The target was an MPN domain-containing protein from Methanomassiliicoccales.

Target sequence: MLKRVKGIDRSLMEMVNQAARDSLPNEFMAMLRAEEGVVSELLLVPGTLQGNDSVLVMLHMLPIDYTVVGTIHSHPGYSNRPSRQDLELFRRYGMIHIITCLPYDEHSWQAYDHQGLSIELPVVDL

Starting minibinder sequence: MTLEELALMKQRAMGQAPSNREALRVAQDGLRRVQANPGGPGARFYADIFKNRIRRAKYRIAHE

The two are predicted to dock like this:
Amino acid sequence: MLKRVKGIDRSLMEMVNQAARDSLPNEFMAMLRAEEGVVSELLLVPGTLQGNDSVLVMLHMLPIDYTVVGTIHSHPGYSNRPSRQDLELFRRYGMIHIITCLPYDEHSWQAYDHQGLSIELPVVDL
Amino acid sequence: MTLEELALMKQRAMGQAPSNREALRVAQDGLRRVQANPGGPGARFYADIFKNRIRRAKYRIAHE
């Protein structure tokens, strides 16, 4: 439902990339909260720094609200393209999804819609 | 993660916006707990999370 030109907070994306580097060899995963159309906060679940199936179970159990817009996770390799399993996640857990990958810098991530199609998500400074 | 964080999420799920001062207090308490145990797994990441939540809450208070 995000029809307006909106974005993601630069500091948040930098924090994610740092967490992803620190999580290696494990994947980092969290949910995204937005404020007035800008992704500005992470919702953490058990297993966030481990990226395992327990995170998916806990996502089903969390009290999801109107501020939760999607997911973000990291790949331990050099591809930010969604796997088949990622596409299943995207269909179930929100409208905006971000994958980052090595080298975990400002050029390493890509946003996707719930169908796994690439979308543009501008970086803003909150 | 904490019961206080879950309470804020529950308020939002019920359609209630938590007060910005309560959100600030919860985030500050979280940062203090993380800093009291700096050797824990992910301590730097959790500290960054709470610092960001503090920054966002202070911004919202200033613009009420």

All structures and changes in binding were computed, and none was checked by experiment.

V26I, in the binder's second helix, was predicted to be harmless but no improvement. Neither valine nor the larger isoleucine kept a steady hold on the target. The binder shifted, trading some first-helix contacts for others, and the starting design remained the parent sequence.

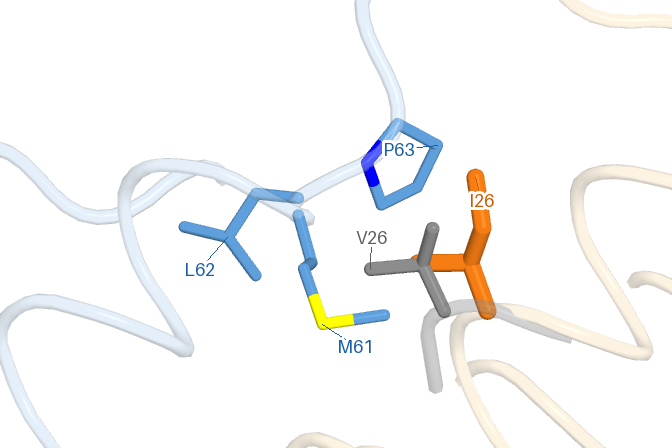
V26I with target M61, L62 and P63, showing the old side chain in gray, the new in orange and target residues in blue. Each close-up shows one of several predicted models, with close polar atoms joined by dashes; the description keeps to bonds found in a majority of the models.

G42E, in a binder loop, was expected to reduce affinity. Glycine had only grazed target L49, whereas glutamate rested against it and hydrogen-bonded to the backbone of target Q50. However, the binder moved, and its first helix lost contact with target P63 and R33, which may have outweighed the local gain.

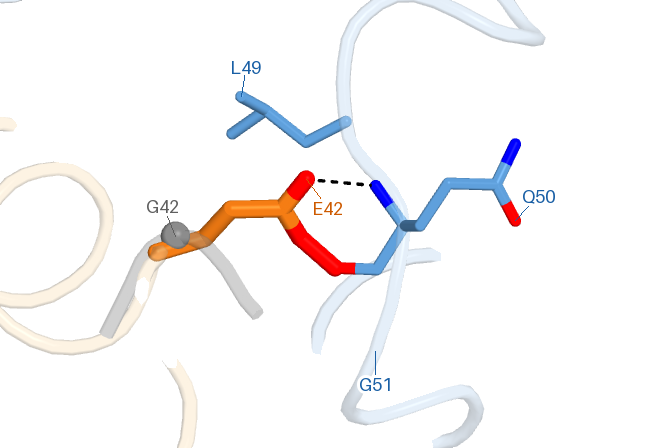
G42E with target L49, Q50 and G51.

The G40A variant came out behind in the prediction. Neither residue at this loop position engaged the target, yet the binder shifted and lost packing against target P63, R33 and D65. Glycine permits backbone angles that alanine disfavors, and the loop may have needed that freedom.

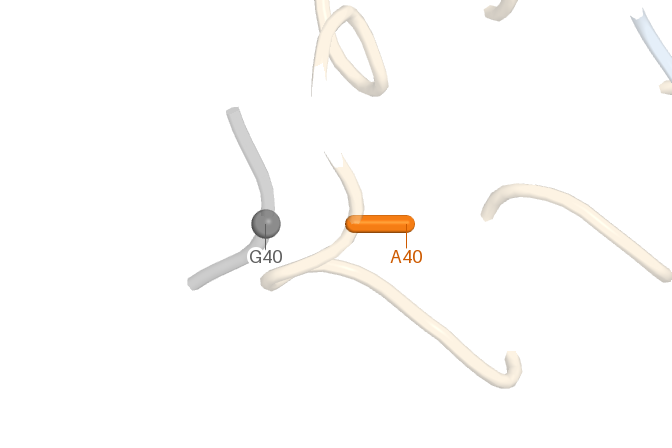
G40A, with no target residue close enough to show.

R53E, in the third helix, was predicted to weaken binding greatly. Arginine had donated a hydrogen bond to the backbone of target L42, which a glutamate side chain cannot normally do. The variant could not be placed reliably on the target, so its contacts were unknown.

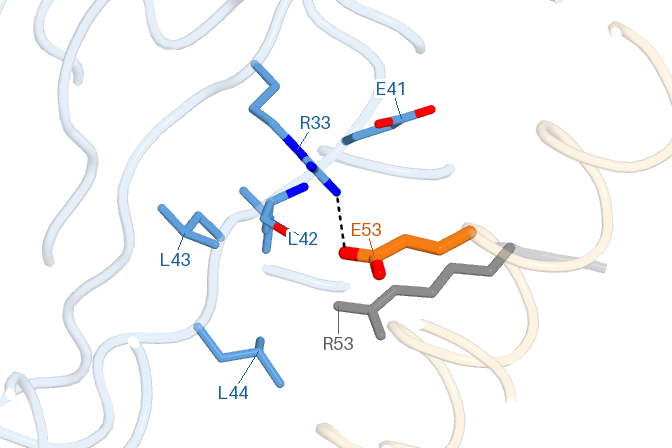
R53E with target R33, E41, L42, L43 and L44.

M9E left predicted binding about the same. In the first helix, methionine had lain against target L43 and P63. Glutamate kept the L43 contact and formed a salt bridge with target R33, but also sat near the negative charge of target D65. The gains and costs plausibly cancelled, and the parent sequence stayed unchanged.

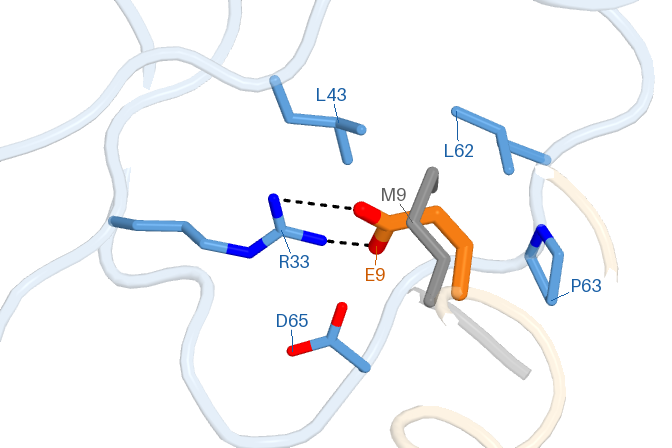
M9E with target R33, L43, P63 and D65.

K10E, also in the first helix, was expected to enhance affinity greatly. Lysine had only brushed target P63, and glutamate had no steady partner, so the benefit appeared indirect. Binder E4 now hydrogen-bonded to the backbone of target G47, binder L8 settled against target L44 and V45, and binder R12 left the like-charged target R33. The charge reversal may have favored this new seating of the helix. K10E became part of the parent sequence.

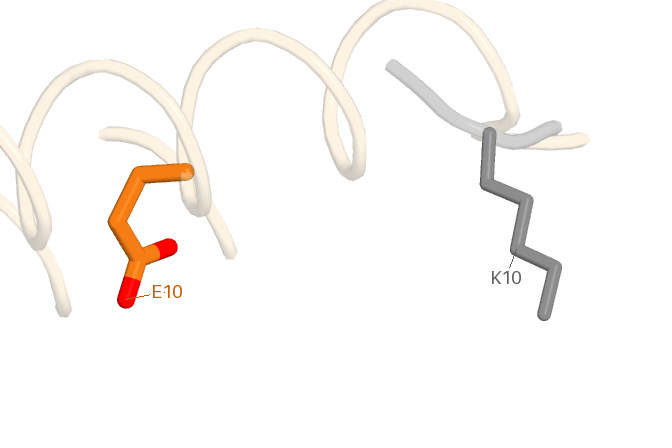
K10E, with the old binder overlaid on the new pose and no target residue in range.

F45Y, in the third helix, made a poorer predicted binder. Phenylalanine had nestled among target M15, A19, F28, L42, L44, T48 and L49, a largely hydrophobic patch. Of these, tyrosine retained only A19, F28 and L44. Its hydroxyl probably suited the patch poorly, and a new hydrogen bond from binder R44 to target Q18 did not compensate.

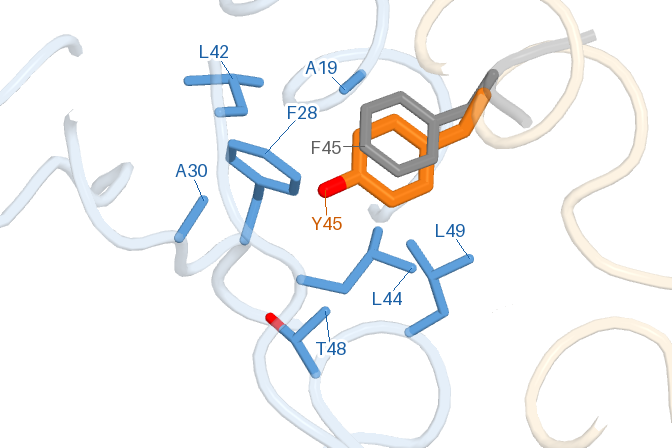
F45Y with target A19, F28, L42, L44, T48 and L49.

F45H fell far behind the parent sequence in the prediction. Histidine reached only target A19 and L49. Its smaller, more polar ring presumably buried much less of the nonpolar surface that phenylalanine had covered.

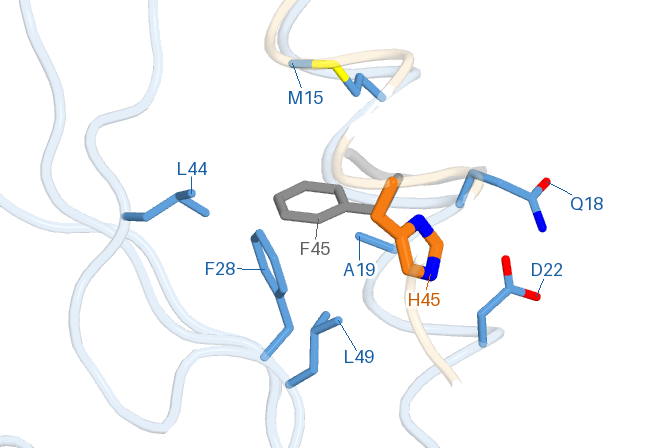
F45H with target M15, A19, F28, L44 and L49.

R53Q was predicted to be very harmful. The shorter glutamine lost arginine's hydrogen bond to the backbone of target L42 and scarcely reached target E41. The first helix also rearranged, giving up the contacts of binder E4 and L8. Together with R53E, this suggested that arginine's reach or positive charge mattered here.

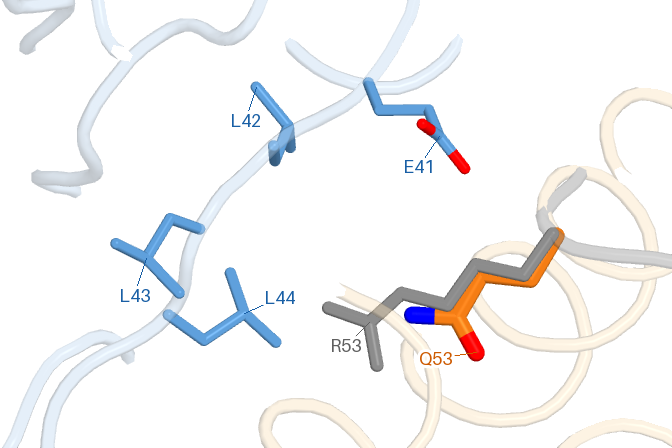
R53Q with target E41, L42, L43 and L44.

The loop substitution G39K was expected to reduce affinity sharply. Neither residue had a lasting target contact. Binder R53 gained a salt bridge with target E41, but binder E4 and L8 lost their hold on target G47, L44 and V45. Replacing glycine may have altered the loop and, through it, the placement of the helices.

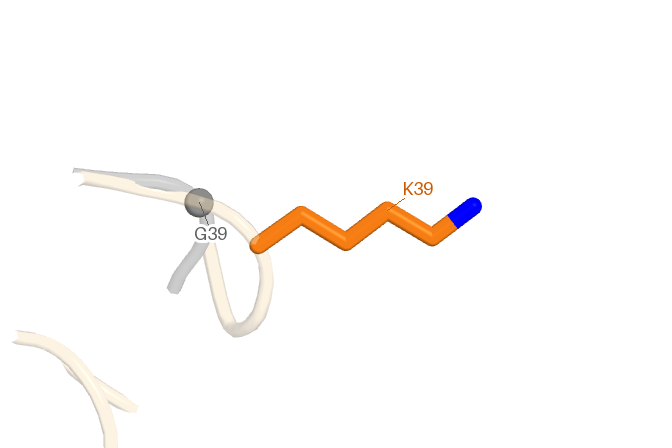
G39K, with no target residue near enough to draw.

R55V, in the third helix, gave a much poorer predicted binder. Arginine had formed a salt bridge with target D9 and hydrogen bonds to target S11 and the L126 backbone; valine made none of these. The contacts of binder E4 and L8 disappeared too, so the cost could not be assigned to the local losses alone.

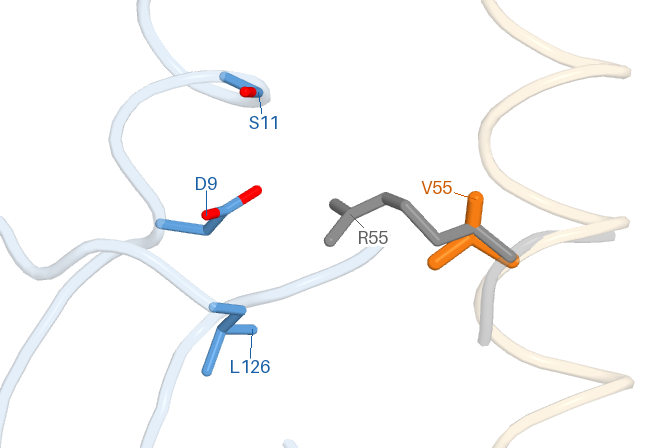
R55V with target D9, S11 and L126.

R55K was predicted to weaken binding. Lysine preserved the links to target D9 and L126, though not S11, which may explain why it cost less than valine. Again, binder E4 and L8 let go of target G47, L44 and V45, hinting that first-helix movement contributed to both results.

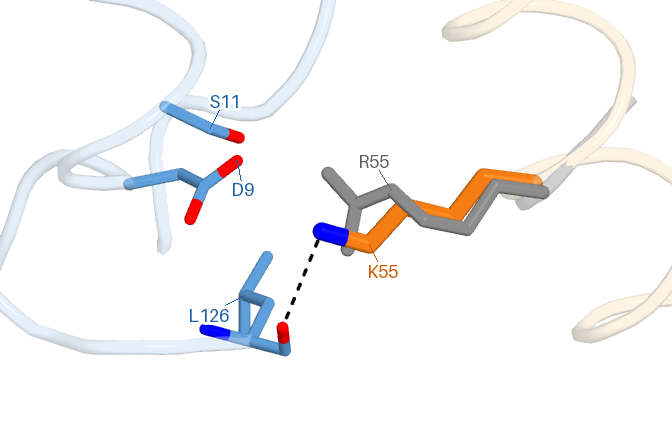
R55K with target D9, S11 and L126.

With Q11T, predicted binding became much weaker. This first-helix glutamine had lain against target L43 and L44 and hydrogen-bonded to the L44 backbone. Threonine, probably too short for the job, hardly touched either residue, and binder R53 also lost its bond to the backbone of target L42.

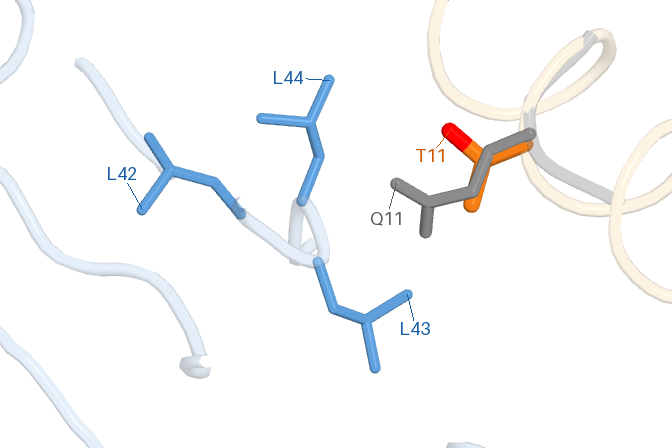
Q11T with target L42, L43 and L44.

F45I came out behind in the prediction. Isoleucine contacted target A19, D22 and L49 but missed much of the hydrophobic patch, including F28, L42 and L44. Alongside tyrosine and histidine, it suggested that the site preferred a side chain that was both broad and nonpolar.

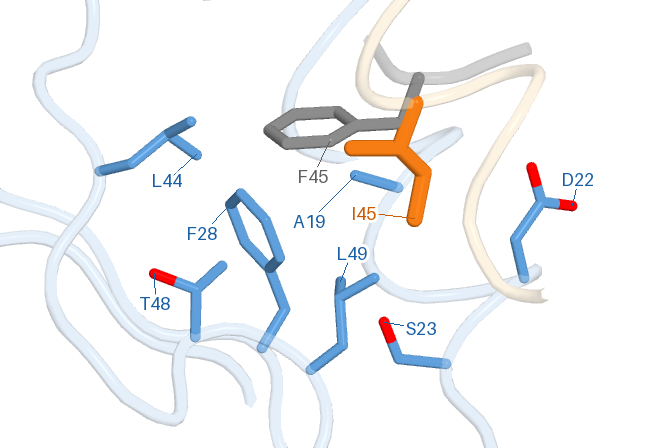
F45I with target A19, D22, F28, L44 and L49.

I49W, in the third helix, was predicted to strengthen binding. Isoleucine had packed against target M15, L42 and L44. Tryptophan kept the leucine contacts and added a hydrogen bond to the L42 backbone, something its ring NH allows. Binder R53 gave up its own bond to that backbone and lay against target E41, while binder N52 picked up target M15. Combining packing and hydrogen bonding in one side chain probably helped. I49W joined K10E in the parent sequence.

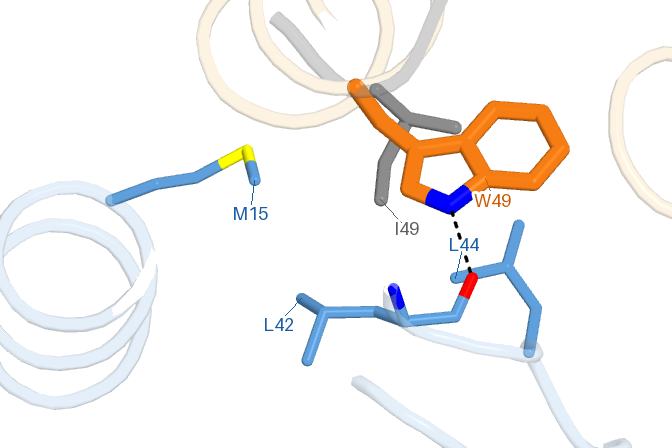
I49W with target M15, L42 and L44.

A7I made no clear difference to predicted affinity and was not kept. Despite its extra bulk, isoleucine only skimmed target L44 from the first helix, just as alanine had.

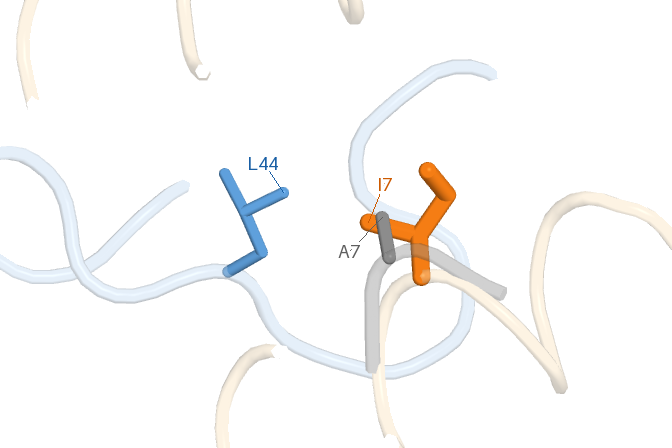
A7I with target L44.

R55D was predicted to be harmless, though without benefit. Aspartate lost all of arginine's links to target D9, S11 and L126, so these were evidently dispensable in this parent sequence. Unlike the valine and lysine variants, it retained the contacts of binder E4 and L8. Binder W49 may have made the interface more tolerant, but no substitution at position 55 was tested both with and without it.

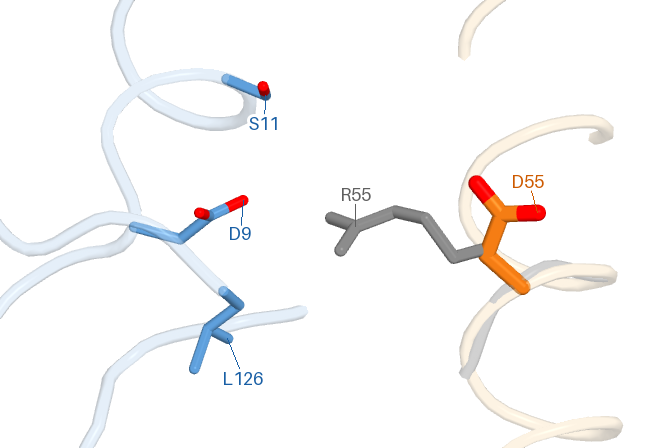
R55D with target D9, S11 and L126.

R55H came out level with the parent sequence in the prediction. Histidine made only glancing contact with target L126, and the rest of the interface held. This again suggested that the seating of the binder mattered more than this arginine's own bonds. Neither R55D nor R55H was carried forward.

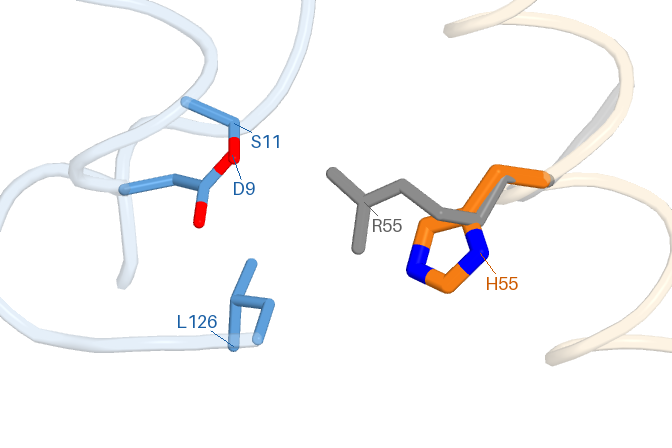
R55H with target D9, S11 and L126.

N52I, in the third helix, was expected to leave affinity about the same. Asparagine had touched target M15 and hydrogen-bonded to the backbone of target S40. Isoleucine exchanged that bond for wider packing across target S11, L12 and M15, apparently an even trade, and was not adopted.

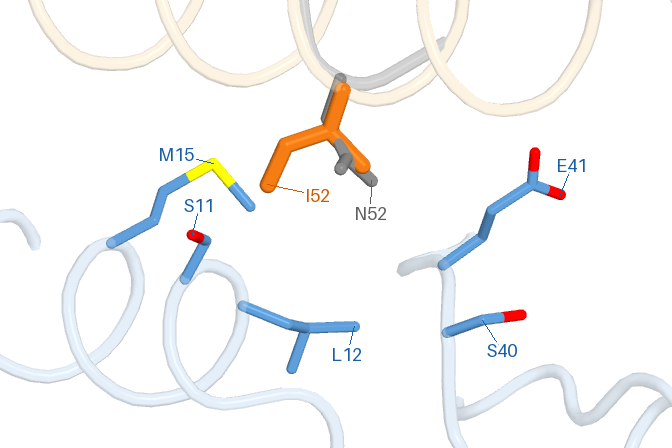
N52I with target S11, L12, M15, S40 and E41.

The best design overall was K10E+I49W, a far better predicted binder than the starting sequence, with a confidently modelled interface.

Final sequence: MTLEELALMEQRAMGQAPSNREALRVAQDGLRRVQANPGGPGARFYADWFKNRIRRAKYRIAHE

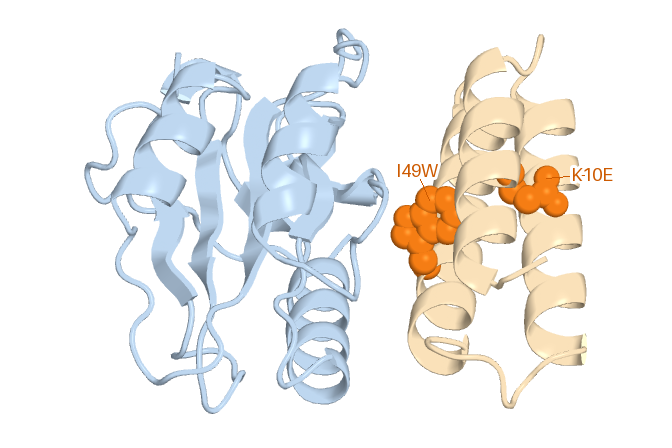
The final complex, with the target in pale blue, the binder in pale orange and the K10E+I49W side chains as orange spheres.

For this target, the predictions favored a third helix that covered the hydrophobic surface around target M15, F28, L42, L44 and L49. Binder position 45 did best with phenylalanine, and position 49 with tryptophan, which both packed and bonded to the target backbone. Position 53 favored a long, positive arginine, which in the final model joined binder R56 and R60 in pairing with the acidic patch of target E35 and E41.

In the first helix, the predictions favored glutamate at position 10 and glutamine at 11, with binder E4, L8 and Q11 lying along target residues L43 to G47. They argued against polar or smaller side chains at binder position 45, shorter ones at 11 and 53, and the tested replacements of loop glycines 39, 40 and 42. Binder positions 7, 9, 26 and 52 tolerated the substitutions tried. Arginine remained the safe choice at 55, where replacements were predicted to be harmless only when W49 was present and the first helix kept its contacts.